The target is an SRPBCC family protein.

Target sequence: MSQQRIDVVQEFRKPVEEVFAYLADHNNLTKVFGIPVKRVRDGQGDVNGVGSVRSMGFAPLAVEETVVGVVQNQSIDYEITRGGGPLKNHHGRLTFTKTASGSRVQWSITFESPLPVVGTVVRQVLKQGLSMGLRKIA

Starting nanobody, numbered sequentially along the chain: QVQLVESGGGLVQVGGSLRLSCVVSGSISRIYLMGWYRQAPGKRREMVADILGNGSTRYAGSVKGRFTISRDNAKKTSYLQMNNVKPEDTGVYYCRLISGRRYWGQGTQVTVSS

All structures and outcomes here come from computational prediction, and none is measured.

The first round modifies the binder through p.Ile31Thr, and its predicted affinity rises. In CDR1, Ile31 has no lasting contact with the target, while the smaller, polar threonine just grazes target Gln44. Elsewhere, binder Tyr32 stops packing against target Val50, and binder Arg102 loses a hydrogen bond to target His91, so the contacts do not readily explain the gain. The change is kept.

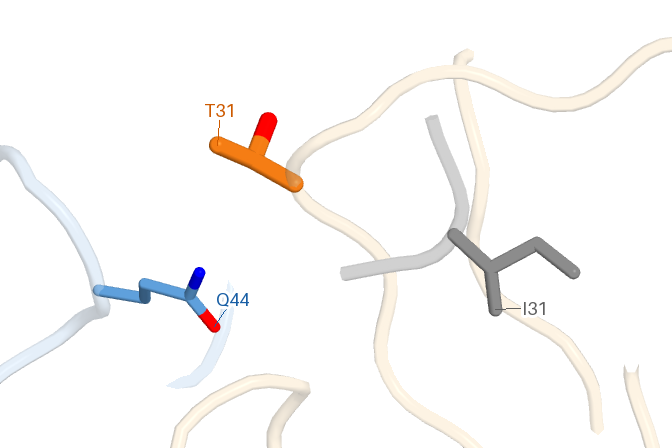
The p.Ile31Thr change near target Gln44, with the old binder laid onto the new pose, the old side chain gray, the new one orange and the target residue blue. Here and below, any dashes link polar atoms that lie close in one sampled model; a bond that most other predictions lack is treated as absent in the text.

With p.Leu33Ile + p.Leu52Arg in place, predicted binding falls sharply. Binder Leu33 brushes target Arg41 and Thr66, and Leu52 in CDR2 rests against target Arg41, Gly43 and Gly51. The variant has no reliable pose. Putting a positive charge beside Arg41 may cause repulsion, but the two changes cannot be separated, and both are dropped.

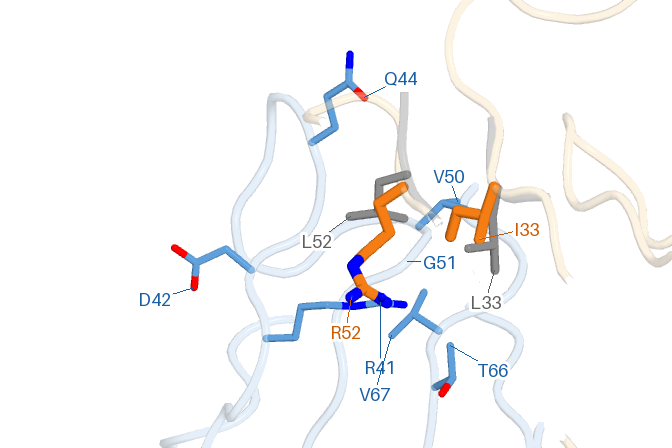
The p.Leu33Ile + p.Leu52Arg variant laid onto the earlier pose, near target Arg41, Gly51 and Thr66.

Carrying p.Arg30Ser, the binder is expected to attach more firmly. Neither side chain at this CDR1 position makes a steady contact with the target, so any benefit of removing the long, charged arginine is presumably indirect. Ser30 joins Thr31 in the best design so far.

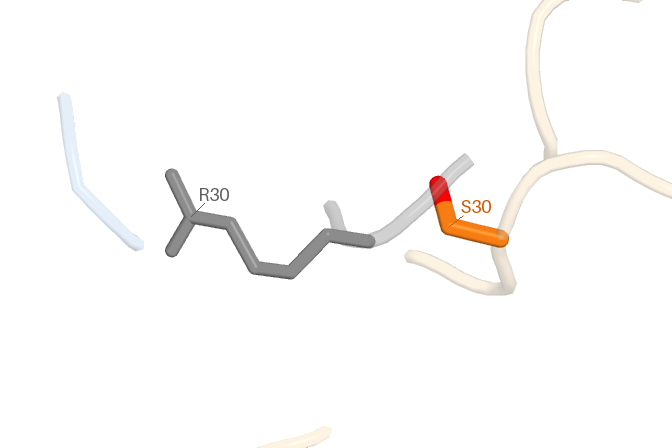
The p.Arg30Ser change, with no target residue close enough to draw.

Applied to the best design so far, p.Gly53Leu + p.Asn54Gly strongly disfavors predicted binding. Both original CDR2 residues hydrogen-bond to target Gln44 through their backbones, and Asn54 also packs against it. The variant cannot be placed with confidence and is set aside. Glycine allows backbone angles that other residues resist, so moving it along the loop could distort this turn.

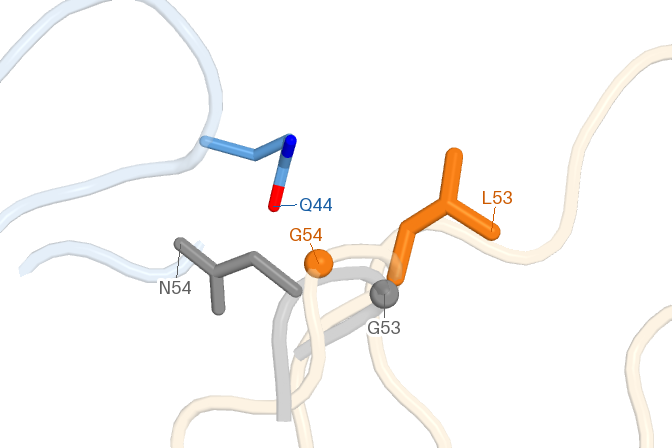
The p.Gly53Leu + p.Asn54Gly changes beside target Gln44.

The next round tries p.Asn54Val alone, which leaves computed affinity lower. Valine retains both the backbone hydrogen bond and the packing with target Gln44, so no lost contact accounts for the decline. Asparagine may simply suit the turn's shape or polar surroundings better, and it stays.

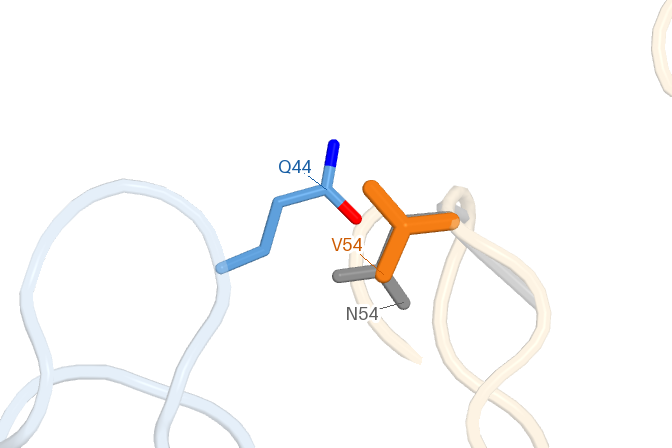
The p.Asn54Val change beside target Gln44.

With p.Ser29Gly in place, the binder is predicted to roughly match the best design so far. Neither serine nor glycine engages the target from this CDR1 position, which fits the neutral result. Ser29 is retained.

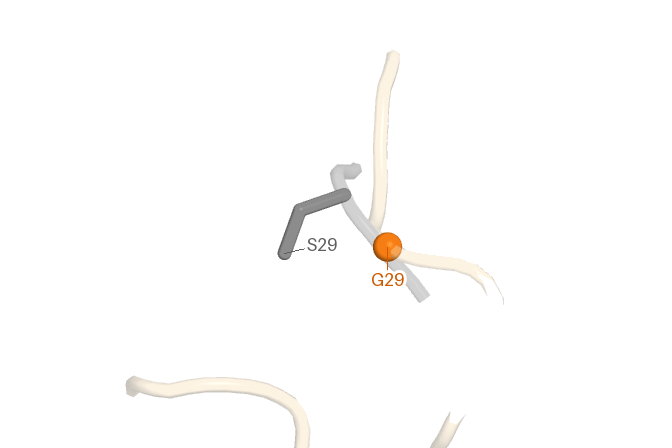
The p.Ser29Gly change, with no target residue near enough to show.

The binder is next modified through p.Leu52Arg + p.Tyr59Gly, and its modelled affinity drops steeply. Beforehand, Leu52 lies against target Arg41 and the nearby glycines, while the backbone of binder Tyr59 hydrogen-bonds to target Arg82. Afterward, no dependable pose emerges. A second poor result with Arg52 fits charge repulsion, though again it has a companion change. Neither is kept.

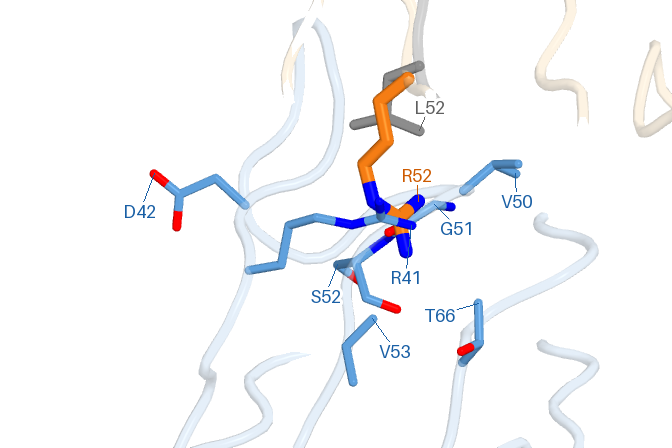
The p.Leu52Arg change, with the variant laid onto the earlier pose near target Arg41, Val50 and Gly51.

With p.Arg102Ser in place, computed binding falls a long way. In the best design so far, this CDR3 arginine lies against target Val68 and Asp77 and forms a salt bridge with the latter. Serine has neither its reach nor its charge, which may be why the complex is no longer confidently modelled. Arg102 stays.

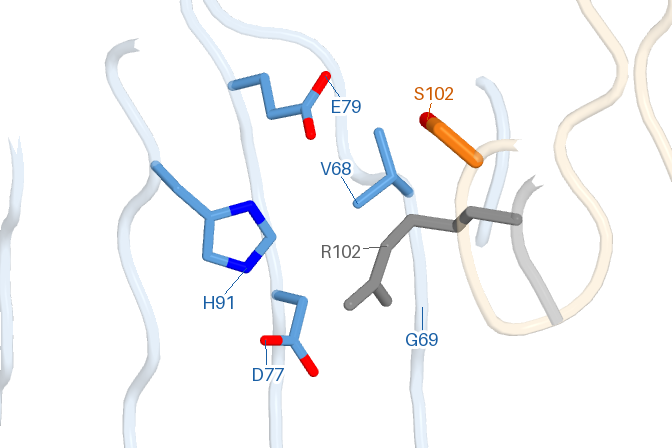
The p.Arg102Ser change near target Val68, Asp77 and His91.

Carrying p.Asp50Trp + p.Arg58Tyr, the binder is expected to attach far less firmly. Binder Asp50 forms a salt bridge with target Arg41. Binder Arg58, despite sitting near that same positive charge, pairs with target Glu64, hydrogen-bonds to Thr66 and Thr81, and leans on Val53. Two neutral aromatic rings probably cannot replace this polar network. The variant yields no trustworthy pose and is discarded.

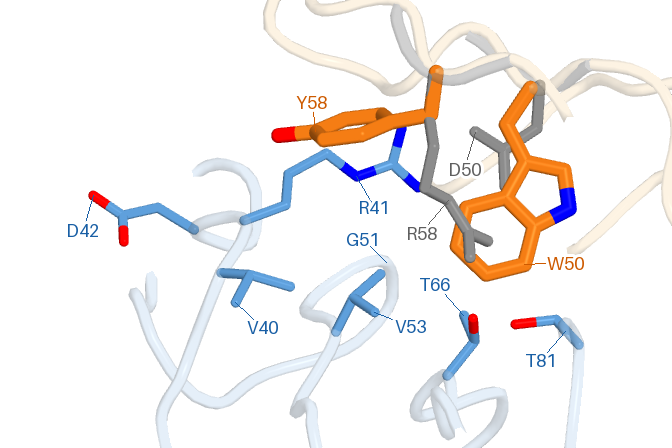
The p.Asp50Trp + p.Arg58Tyr variant laid onto the earlier pose, near target Arg41, Val53, Thr66 and Thr81.

Applied to the best design so far, p.Thr57Ile is about neutral for predicted binding. Threonine and isoleucine each only skim target Arg41, suggesting that the hydroxyl contributes little and that extra hydrophobic surface finds little to cover. Thr57 remains.

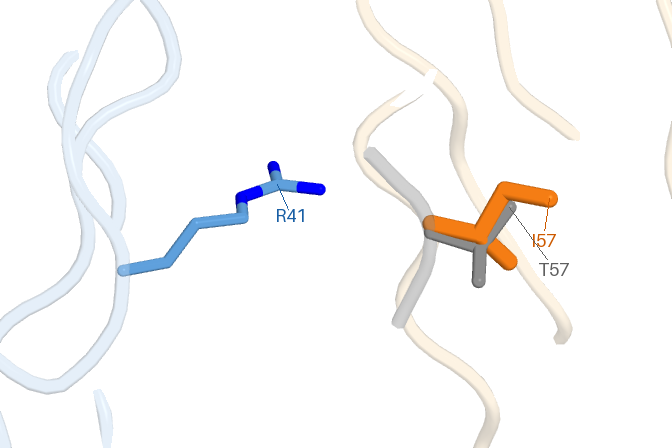
The p.Thr57Ile change beside target Arg41.

Together, p.Tyr32Phe + p.Arg58Ile leave modelled affinity much lower. Binder Tyr32 has only a glancing contact with target Val50, whereas Arg58 makes polar links to target Glu64, Thr66 and Thr81 that an isoleucine side chain cannot. Their loss is the likelier cause, but it is not isolated, and the variant's pose is too uncertain to read. Both changes are dropped.

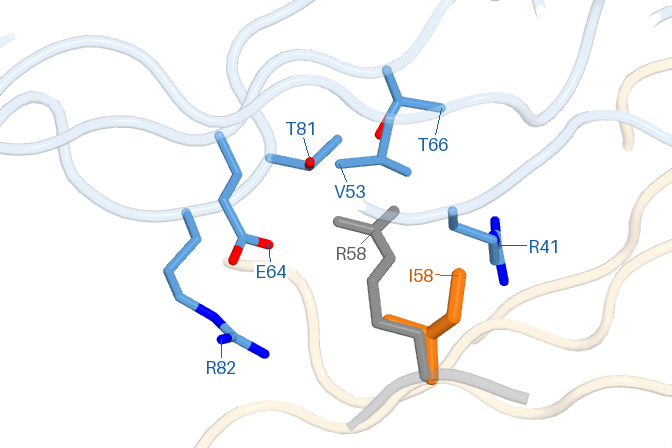
The p.Arg58Ile change, with the variant laid onto the earlier pose near target Val53, Glu64, Thr66 and Thr81.

With p.Asn54Leu in place, the binder is predicted to fall far short of the best design so far. Asn54 holds target Gln44 by packing and a backbone hydrogen bond, while the leucine variant has no reliable placement and is not kept. Two hydrophobic replacements have now done worse, supporting the idea that this turn prefers asparagine's polarity or backbone geometry.

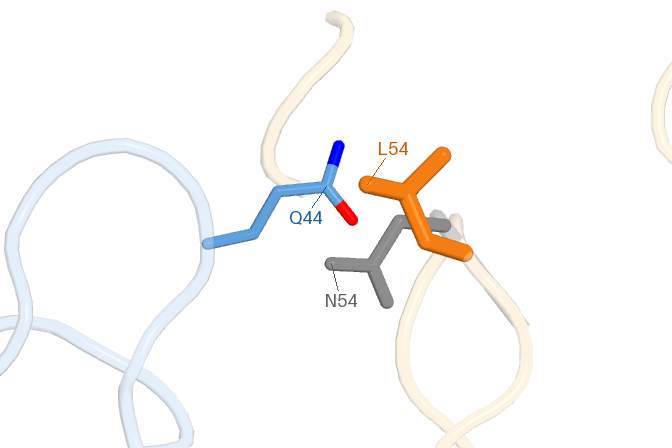
The p.Asn54Leu change beside target Gln44.

Through p.Arg102Ala the binder is modified again, and its predicted affinity falls sharply. A methyl group is unlikely to replace arginine's packing against target Val68 and cannot form its salt bridge with Asp77. As with serine, no convincing complex results, and the arginine is retained.

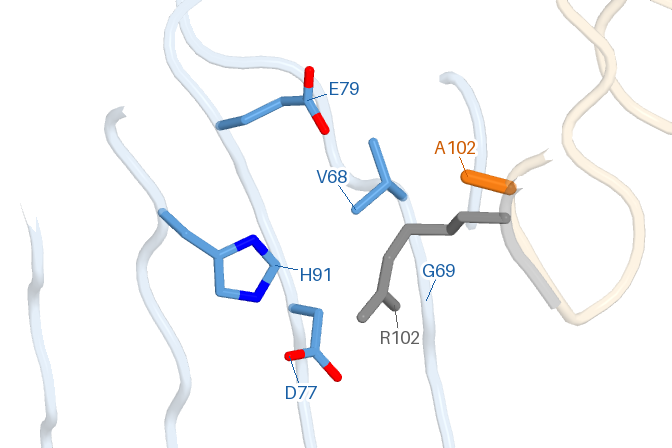
The p.Arg102Ala change near target Val68, Asp77 and His91.

With p.Tyr32Asn + p.Tyr59Leu in place, predicted binding rises. Binder Tyr32 gives up its faint contact with target Val50, and the backbone hydrogen bond from binder position 59 to target Arg82 disappears. Neither new residue touches the target consistently, so the contacts do not explain the gain, and neither change can take the credit alone. Both are carried forward with Ser30 and Thr31.

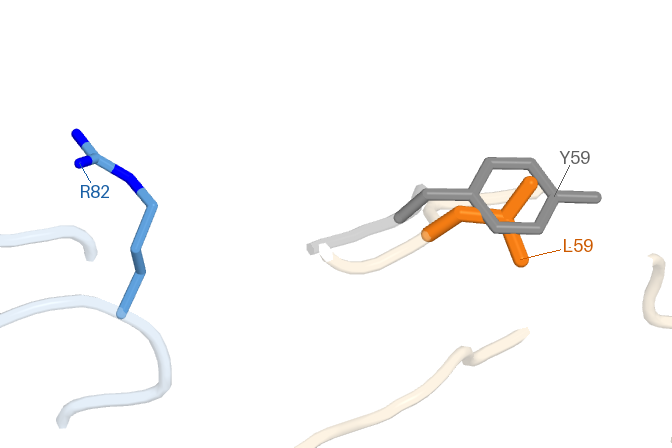
The p.Tyr59Leu change near target Arg82.

Carrying p.Thr31Gly + p.Arg96Ile, the binder is expected to hold the target much less firmly. By now binder Thr31 packs against target Gln44, and Arg96 in CDR3 forms a salt bridge with target Glu79. The changes remove the side chain from one and the charge from the other, and no confident binding mode remains. Either loss could matter, and the pair is rejected.

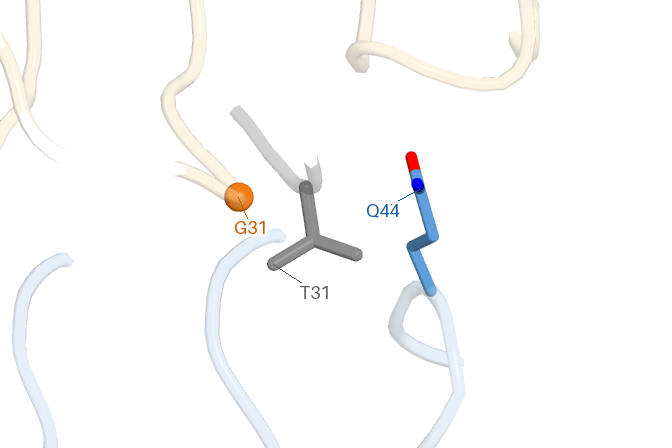
The p.Thr31Gly change beside target Gln44.

Applied to the best design so far, p.Thr57Gln makes little difference to computed binding. Glutamine, like threonine and isoleucine, only brushes target Arg41. Similar results from three such different side chains suggest a tolerant position at the edge of the interface. The change is not adopted.

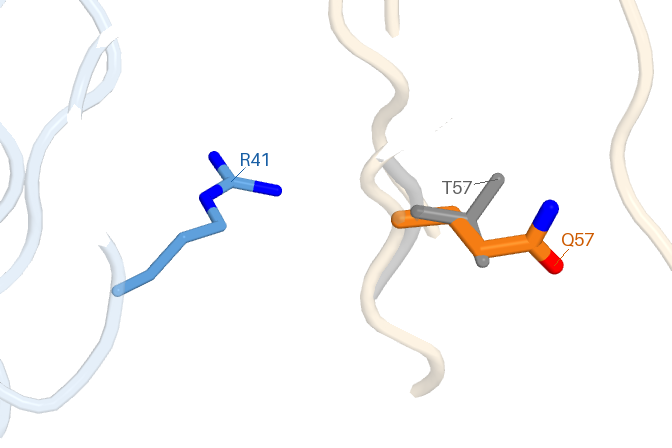
The p.Thr57Gln change beside target Arg41.

Introducing p.Arg102Asn leaves predicted affinity far lower. Asparagine hydrogen-bonds to the backbone of target Val68, but arginine's packing against Val68 and Asp77 is gone, along with the salt bridge. The new bond apparently cannot compensate, so Arg102 stays. Serine, alanine and asparagine are all both shorter and neutral, so these rounds do not distinguish a need for length from a need for charge.

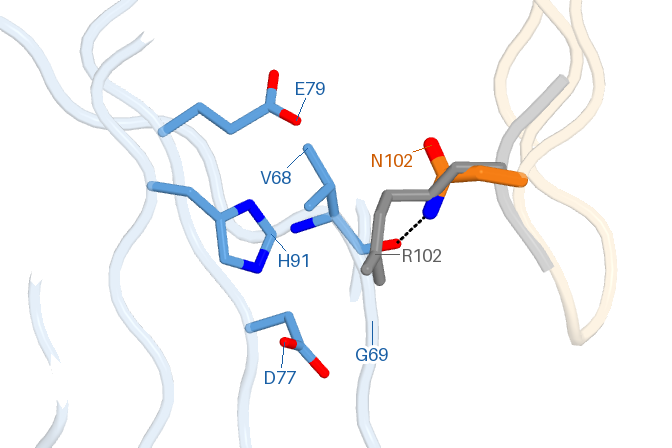
The p.Arg102Asn change near target Val68, Asp77 and His91.

The best design overall carries p.Arg30Ser + p.Ile31Thr + p.Tyr32Asn + p.Tyr59Leu. It has a confidently modelled interface and is predicted to bind far better than the starting nanobody.

Final sequence: QVQLVESGGGLVQVGGSLRLSCVVSGSISSTNLMGWYRQAPGKRREMVADILGNGSTRLAGSVKGRFTISRDNAKKTSYLQMNNVKPEDTGVYYCRLISGRRYWGQGTQVTVSS

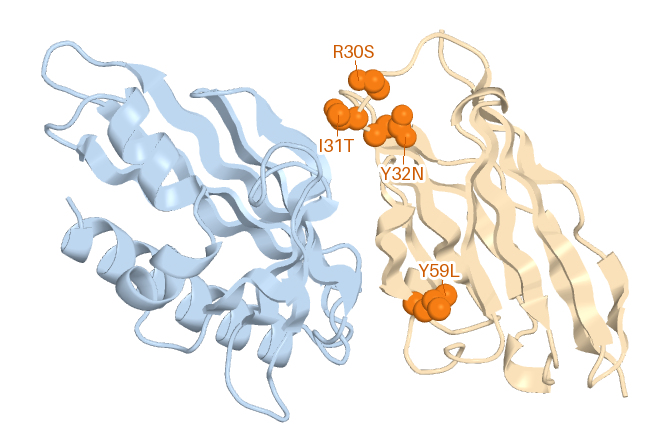
The whole final complex, with the target pale blue, the binder pale orange and the side chains that differ from the start as orange spheres.

For this target, the predictions favor a binder that meets the charges on its strands with opposite ones: binder Asp50 with target Arg41, and binder Arg58, Arg96 and Arg102 with target Glu64, Glu79 and Asp77, respectively. The case is clearest for Arg102, because the others are changed only in pairs. Hydrophobic packing accompanies these salt bridges, with binder Leu52 against target Arg41 and Gly43, and binder Ile98 against target Val50 and Val68. The binder's framework Arg44 also hydrogen-bonds to the backbone of target Gly83 and Leu87, although neither Arg44 nor Ile98 is varied.

Around target Gln44, the predictions favor the binder's Gly53 and Asn54 turn, along with threonine at position 31. They argue against short, neutral residues at binder position 102 and hydrophobic ones at 54 and, less directly, against a positive charge at 52. Binder positions 29 and 57 tolerate the replacements tried. The predicted gains all come from positions with little or no side-chain contact with the target, where smaller residues replace larger ones and the charged contacts remain in place.